Changing a minibinder against a Pseudonocardia polyketide cyclase

The binder covers a largely hydrophobic surface of its target, a polyketide cyclase from Pseudonocardia, where loops and a helical stretch expose leucines and prolines, with arginines nearby. The binder itself has three helices and 78 residues. All structures and outcomes here are computed predictions of the interface, and none is measured.

Target sequence: MPSSYRVHRVVDADPQTVWDLLTDAPAYPSWNPAVVSLGGRIAVGEKLAMVSVVAPDRTFTLTVDRLDAPRTMVWSGGLPLGLYRGVRTFTLAPLDGGRTDFTMAEVFGGPLAPLVGRFVPDMTDSFEQFGDAVAAAAVRG

Starting binder: MSEAEKATRTLTALSKLFLKLDKLAERTDDPATRARLERAQDIILDQMEEILEDLADGGGGSDAVDFFRAIRRRRRRQ

A model of the two together, with the target as the first chain:
């Protein structure tokens, strides 16, 4: 299992349109097949409850660490005391023609990361699926 | 040393031991030896779960308990 994942897409919508899509937590299942559900409110310090397609029998508690609209959003989760931590960063950069350079990256760390990584499913396909979903959904509106 | 610092050191050591046993289990040709190593790994996971549960102020149902339960489910099904 890799210690990090990354997906990149050029999206035919402006950063604010992509941002509005990414920050509407309850709507995620309607457009993103990588996410079974996303509960909570995307605001700094709030907790989210995510169910991922790669582990549909588990709910992951995430914290919204940063919102710098419409450019950067950061979520984190893991075990207490920094024993294991995953940090997911969304980056939206404007491109010519009203488009967006979308990147989603996740980095895992902490002293227990080698153990957790031994058993966590490979998320490469889930990340690609996420990126495709963003690119498709953002142009629909 | 604080209780949190002691727990962190213990969990890190247990994690390293688990991974050493994992490598030994991968290398052995003897099914009985492999089974013994895997039972030791299960005990380690049980201890790690208990320590994390105590740190989280929880009586169970915490994210930590869910992590280690999921690991044990995956080991059995692979």
């Amino acid at each position: 299992m890799p210690s990090s994942y990354r997906v990149h897409r050029v999206v035919d919508a402006d950063p604010q349109t992509v941002w509005d899509l990414l920050t509407d937590a309850p709507a995620y299942p309607s457009w993103n097949p990588a996410v079974v559900s996303l509960g909570g409110r995307i605001a700094v310090g709030e907790k989210l409850a995510m169910v991922s397609v790669v582990a549909p029998d588990r709910t992951f508690t995430l914290t919204v660490d940063r919102l710098d609209a419409p450019r950067t959003m950061v979520w984190s989760g893991g075990l207490p005391l920094g024993l294991y931590r995953g940090v997911r960063t969304f980056t939206l950069a404007p491109l010519d023609g009203g488009r967006t350079d979308f990147t989603m990256a996740e980095v895992f760390g902490g002293p227990l990361a080698p153990l957790v990584g031994r058993f966590v499913p490979d998320m490469t396909d889930s990340f690609e699926q996420f990126g495709d979903a963003v690119a498709a959904a953002a142009v629909r509106g | 040393m604080s209780e949190a610092e002691k727990a962190t050191r213990t969990l890190t050591a247990l994690s390293k031991l688990f991974l050493k046993l994992d490598k030994l289990a991968e290398r052995t040709d003897d099914p009985a030896t492999r089974a013994r190593l895997e039972r030791a790994q299960d005990i380690i996971l049980d201890q790690m779960e208990e320590i994390l549960e105590d740190l989280a102020d929880g009586g169970g149902g915490s994210d930590a308990v869910d992590f280690f339960r999921a690991i044990r489910r995956r080991r059995r099904r692979q």

Each candidate is built on the best design so far and compared with it. Changes are always to the binder.

1. In the first helix, Thr8 rests on target Leu83 and Thr12 on target Pro111. Are arginine in place of Thr8 and isoleucine in place of Thr12 predicted to strengthen or weaken binding? Result: Predicted to strengthen it, and both are carried forward. Arg8 hydrogen-bonds to the target's Leu81 backbone and lies along Leu81 and Leu83, while Ile12 meets target Leu83, Pro111 and Leu112. Longer reach and added hydrophobic surface probably suit this patch, though neither change is tested alone.

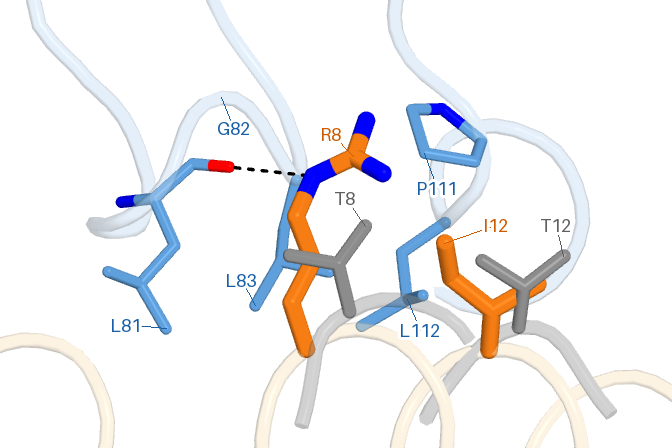
Arginine in place of Thr8 and isoleucine in place of Thr12 near target Leu81, Leu83, Pro111 and Leu112, with old side chains gray, new ones orange and target residues blue. Only one of the repeated predictions is pictured each time, with dashes for its possible hydrogen bonds; the text goes by what most predictions agree on, which may be fewer bonds.

2. Ser15, in the first helix, sits against target Leu112 and Leu115; Ala70, in the third, grazes target Arg58. In your opinion, do valine in place of Ser15 and methionine in place of Ala70 push predicted affinity up or down? Result: Down. Val15 keeps the same partners and Met70 reaches target Arg58 and Val120, but binder Ile12 and Leu19 lose leucine contacts. The branched valine may crowd a spot that suits a small residue.

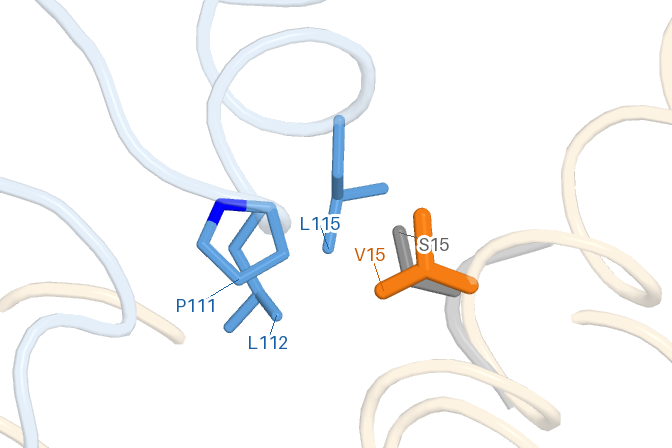
Valine in place of Ser15, with target Pro111, Leu112 and Leu115.

3. Phe18 in the first helix touches target Leu115 and Phe119, and Ile71 in the third also touches Phe119. Does methionine in place of each leave predicted affinity intact? Result: No, it drops. Met71 adds target Val116, but Met18 no longer reaches Phe119. Losing the contact between aromatic rings is a plausible cause.

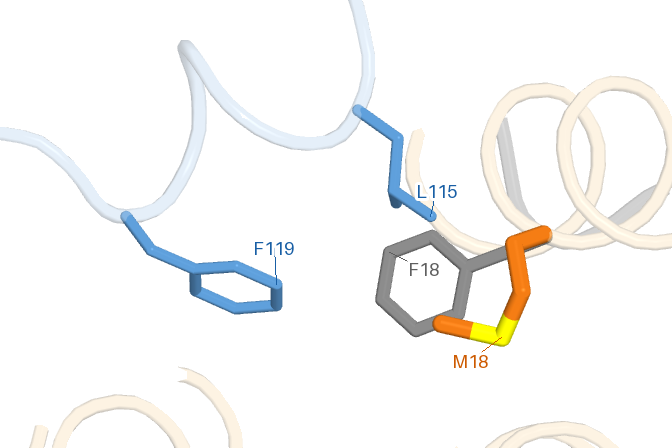
Methionine in place of Phe18, with target Leu115 and Phe119.

4. Arg8 holds the target's Leu81 backbone, and Phe68 in the third helix leans on target Leu115. If histidine in place of Arg8 and tyrosine in place of Phe68 were the only differences, would predicted binding remain the same? Result: No, it would decrease sharply. Both new residues keep their predecessors' contacts, including the hydrogen bond, and binder Ile12 loses target Leu112. The contacts do not explain so large a fall.

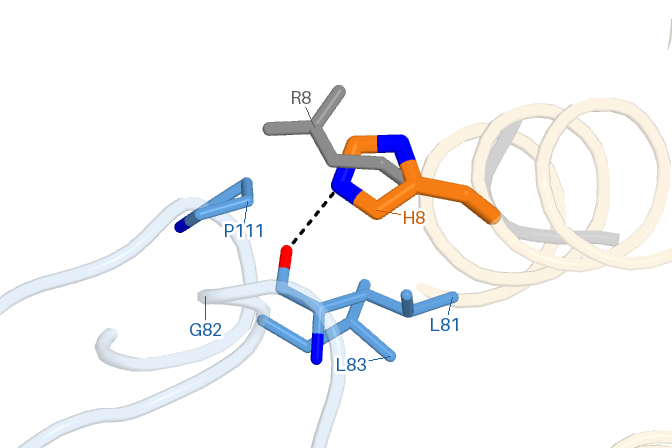
Histidine in place of Arg8, with target Leu81, Gly82, Leu83 and Pro111.

5. Asp22 in the first helix forms a salt bridge with target Arg118, Met48 in the second touches target Leu115, and Gly60 in a loop has no steady partner. Suppose we have glutamine in place of Asp22, valine in place of Met48 and phenylalanine in place of Gly60. Is the binder predicted to become poorer? Result: Yes. Phe60 finds target Leu81, but neutral Gln22 cannot keep the salt bridge and the shorter Val48 loses contact. Either loss could matter, as could the loop's reduced flexibility.

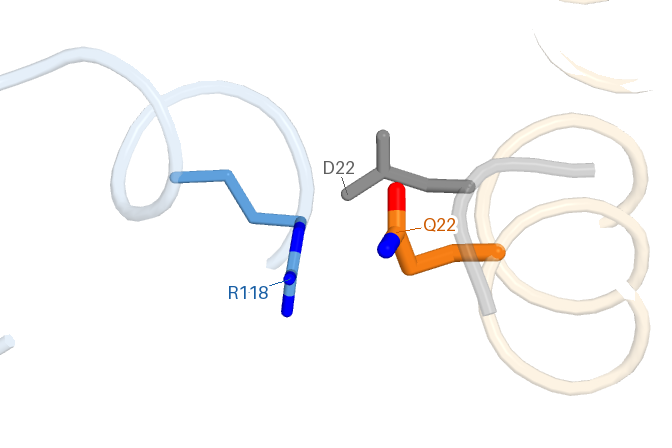
Glutamine in place of Asp22, with target Arg118.

6. Along the third helix, Phe67 touches target Val116 and Val120, Ala70 skims target Arg58, and Ile71 meets target Phe119. Are methionine in place of Phe67, tryptophan in place of Ala70 and methionine in place of Ile71 predicted to strengthen or weaken binding? Result: Predicted to strengthen it, and all three stay. Trp70 spreads over the target loop around Arg58, reaches Val120 and Pro121, and hydrogen-bonds to Asp57. Met67 meets target Arg58, Leu79, Tyr84 and Val116, while Met71 spans Leu115, Val116 and Phe119. A broad ring beside flexible chains probably fills this surface more completely, but the credit cannot be divided.

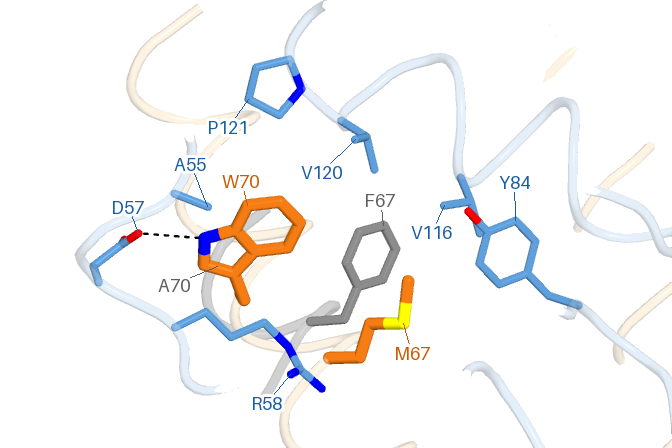
Tryptophan in place of Ala70 and methionine in place of Phe67, with target Asp57, Arg58, Tyr84, Val116 and Val120.

7. In the third helix, Asp66 only brushes target Arg58, as Phe68 does target Leu115. Would you say glutamate in place of Asp66 and leucine in place of Phe68 move predicted affinity up or down? Result: Neither direction, it seems, and they are not kept. Glu66 remains marginal and Leu68 has no steady contact. Both positions appear to contribute little in this design.

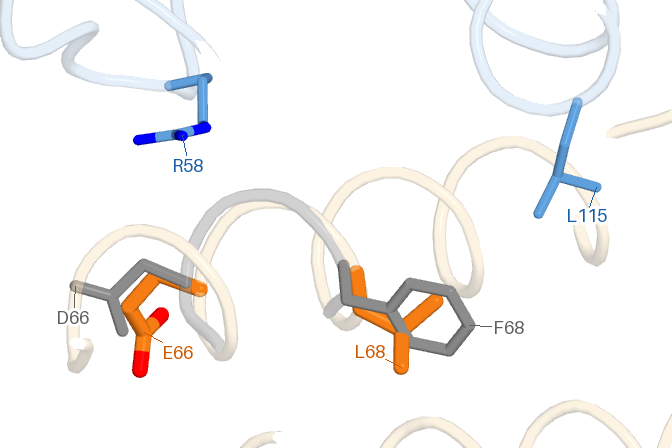
Glutamate in place of Asp66 and leucine in place of Phe68, with target Arg58 and Leu115.

8. Arg8 still bonds to the target's Leu81 backbone, and Ala64 in the third helix touches target Pro80. Do asparagine in place of Arg8 and proline in place of Ala64 leave predicted affinity intact? Result: No, it drops. Asn8 stays against target Leu81 and Leu83 without the hydrogen bond, and Pro64 keeps Pro80. The lost bond may matter, though keeping it did not rescue the histidine candidate, and proline may also disturb the helix.

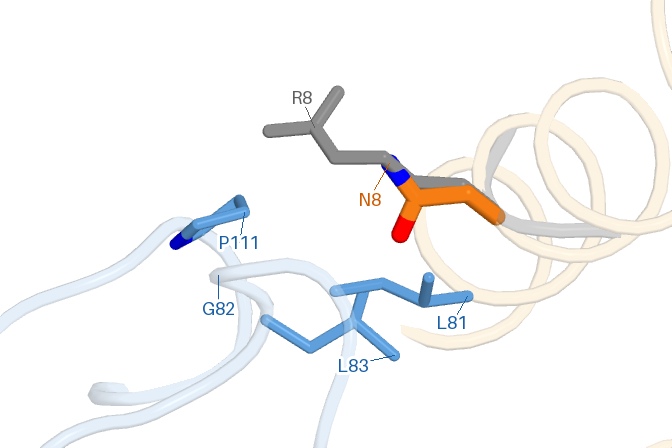
Asparagine in place of Arg8, with target Leu81, Gly82, Leu83 and Pro111.

9. Leu19 in the first helix lies on target Pro114 and Leu115, and Ala64 on target Pro80. With only phenylalanine in place of Leu19 and leucine in place of Ala64, would predicted binding remain the same? Result: No, it would decrease. Phe19 adds target Arg118 and Leu64 adds target Leu79, yet binder Ser15 loses both its leucine partners. The extra bulk may wedge the first helix away.

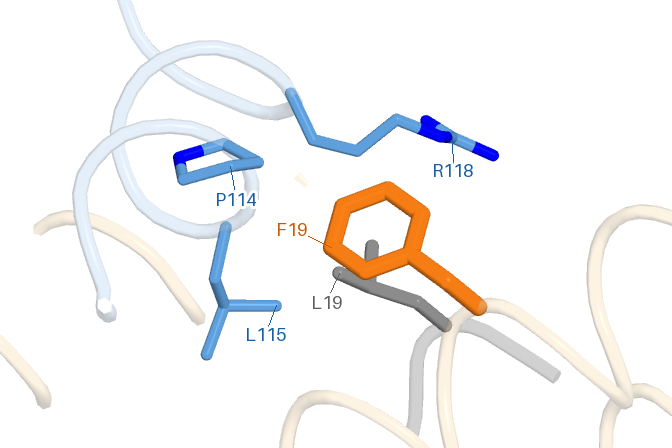
Phenylalanine in place of Leu19, with target Pro114, Leu115 and Arg118.

10. Met67 touches target Arg58, Leu79, Tyr84 and Val116; Met71 touches target Leu115, Val116 and Phe119. Suppose we put aspartate in place of Met67 and isoleucine in place of Met71. Is the binder predicted to become poorer? Result: Yes. Asp67 forms a salt bridge with target Arg58 but gives up the hydrophobic contacts, and Ile71 loses Leu115. A charge pair seems a poor trade for covering this nonpolar patch.

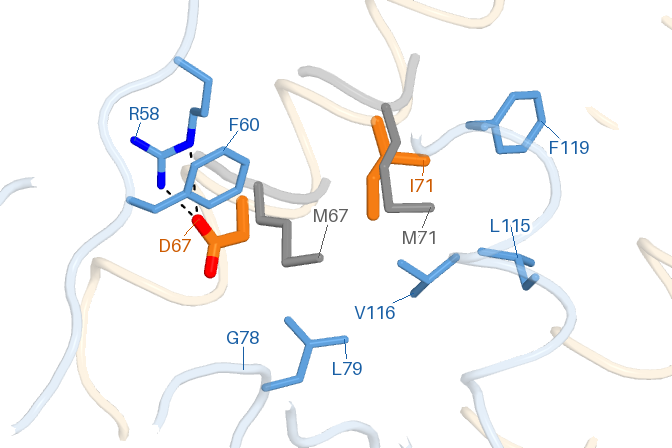
Aspartate in place of Met67 and isoleucine in place of Met71, with target Arg58, Leu79, Leu115, Val116 and Phe119.

11. Leu52 in the second helix now has no steady partner, while Arg74 in the third bonds to the target's Phe119 backbone and touches Pro121. Are phenylalanine in place of Leu52 and lysine in place of Arg74 predicted to strengthen or weaken binding? Result: Predicted to strengthen it, and both are carried forward. Phe52 reaches target Leu79, Pro80 and Leu83, while Lys74 rests on Phe119 without the hydrogen bond. The larger ring probably closes a gap against this hydrophobic loop, though its effect is not isolated.

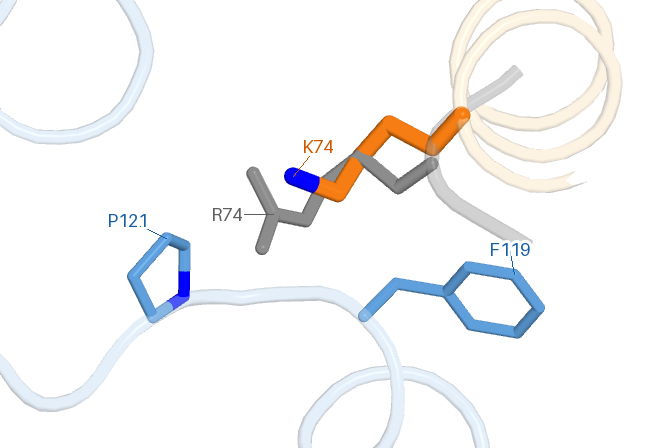
Lysine in place of Arg74, with target Phe119 and Pro121.

12. Gly59 in a loop has no steady partner, Asp66 grazes target Arg58, and Arg77 in the third helix forms a salt bridge with target Asp57. In your view, do glutamate in place of both Gly59 and Asp66, and alanine in place of Arg77, push predicted affinity up or down? Result: Neither, it seems, so they are set aside. Glu59 just brushes target Pro80, Glu66 stays marginal, and Ala77 loses the bridge. That pairing, at the binder's tip, may be too exposed to add much.

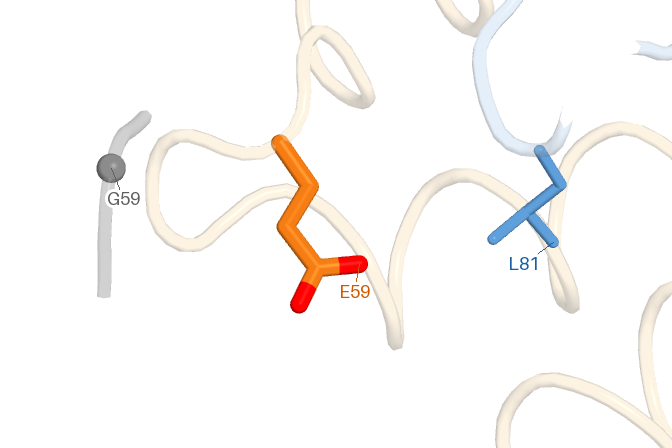
Glutamate in place of Gly59, with target Leu81 and the old binder laid onto the new pose.

13. In the third helix, Asp63 pairs with target Arg58 and touches Thr61, Met67 meets target Arg58, Leu79 and Val116, and Met71 meets target Val116 and Phe119. Do glutamine in place of Asp63, isoleucine in place of Met67 and leucine in place of Met71 leave predicted affinity intact? Result: No, it drops. Gln63 trades the salt bridge for a hydrogen bond to target Thr61, Ile67 keeps only Leu79, and Leu71 retains its partners. The lost charge or the shorter reach at position 67 may be responsible.

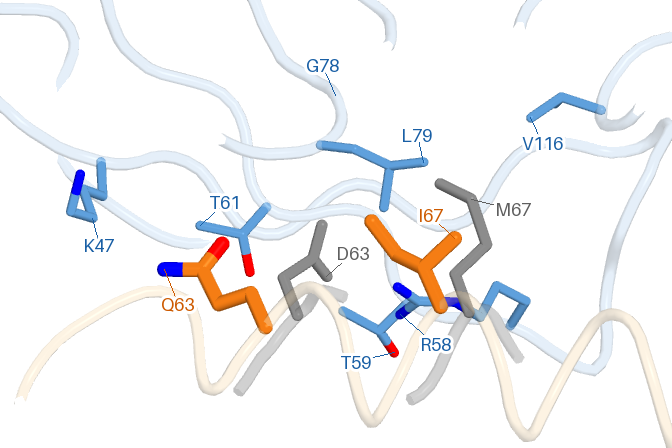
Glutamine in place of Asp63 and isoleucine in place of Met67, with target Arg58, Thr61, Leu79 and Val116.

14. Ala35 in the second helix makes no steady contact, and Arg77 pairs with target Asp57. If arginine in place of Ala35 and alanine in place of Arg77 were the only differences, would predicted binding remain the same? Result: Yes, about the same, and neither is kept. Neither new residue engages the target, again suggesting that this salt bridge is dispensable.

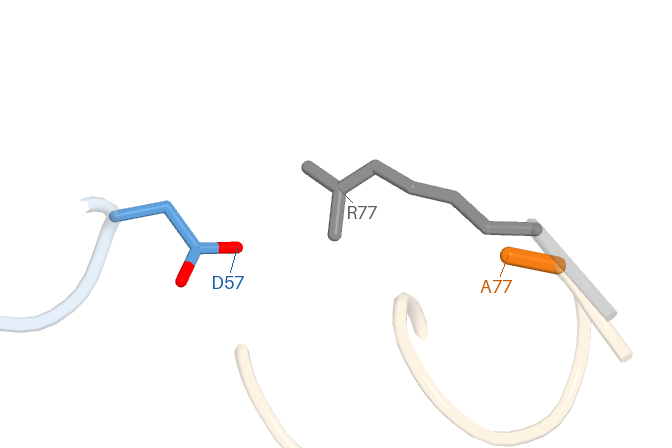
Alanine in place of Arg77, with target Asp57.

15. Thr33 in the second helix has no steady partner, Asp63 pairs with target Arg58, and Arg75 in the third helix touches target Phe119 near the like-charged Arg118. Suppose we have leucine in place of Thr33, glutamate in place of Asp63 and asparagine in place of Arg75. Is the binder predicted to become poorer? Result: No, about as good as before, and the best design so far stands. Glu63 keeps the bridge and adds hydrogen bonds to target Thr61, Asn75 removes the like charge, and Leu33 makes no contact. Losses elsewhere, including binder Leu55 on target Leu81, may offset any gain.

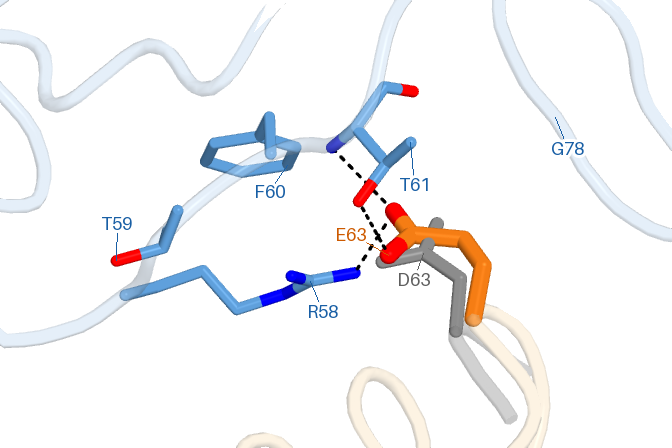
Glutamate in place of Asp63, with target Arg58, Thr59, Phe60 and Thr61.

16. Asp63 touches target Arg58 and Thr61, and Phe68 now lies against target Leu79 and Leu115. Are glutamate in place of Asp63 and methionine in place of Phe68 predicted to strengthen or weaken binding? Result: Neither; predicted binding stays about the same, and they are not kept. Glu63 again holds the bridge and bonds to Thr61, while Met68 has no steady contact. The two effects may cancel, or both may be small.

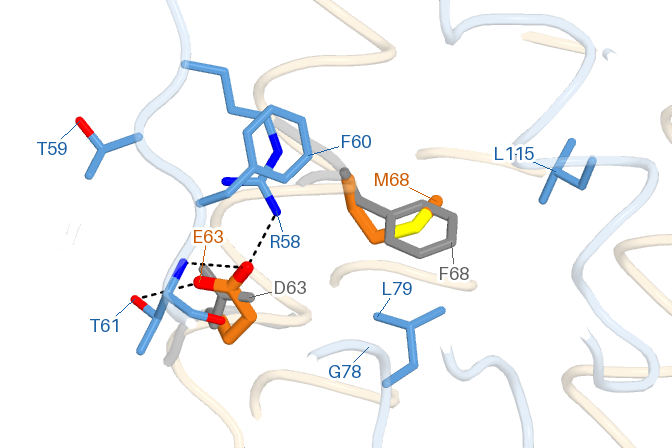
Glutamate in place of Asp63 and methionine in place of Phe68, with target Arg58, Thr61, Leu79 and Leu115.

The best design overall is candidate 11, which includes the changes from candidates 1 and 6. It is predicted to bind far better than the starting binder, with a confidently modelled interface.

Final binder: MSEAEKARRTLIALSKLFLKLDKLAERTDDPATRARLERAQDIILDQMEEIFEDLADGGGGSDAVDMFRWMRRKRRRQ

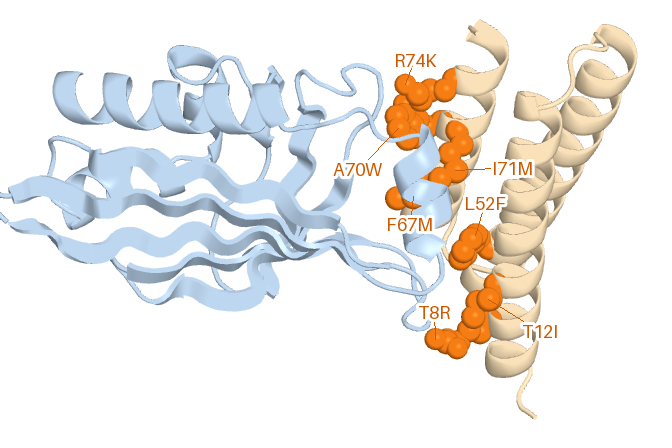
The whole final complex, with the target pale blue, the binder pale orange and the side chains that differ from the start as orange spheres.

What does this target want from a binder? The predictions favor broad hydrophobic coverage with polar anchors at its edges, although every preference is inferred from changes made in groups. Over the target loop from Leu79 to Leu83, they favor the binder's long Arg8, nonpolar Ile12 and aromatic Phe52. Around target Leu115 and Phe119, they favor small Ser15, aromatic Phe18, moderately sized Leu19 and long Met48. On the third helix, flexible Met67 and Met71 cover target Val116, with broad Trp70 against target Asp57, Arg58 and Val120. Acidic side chains at binder positions 22 and 63 complement target Arg118 and Arg58.

The predictions argue against extra bulk at binder positions 15 and 19, shorter side chains at 8 and 67, neutralizing those two acids, and above all combining histidine at 8 with tyrosine at 68. Binder positions 33, 35, 66 and 77 appear tolerant, and extra contacts alone do not guarantee better predicted binding.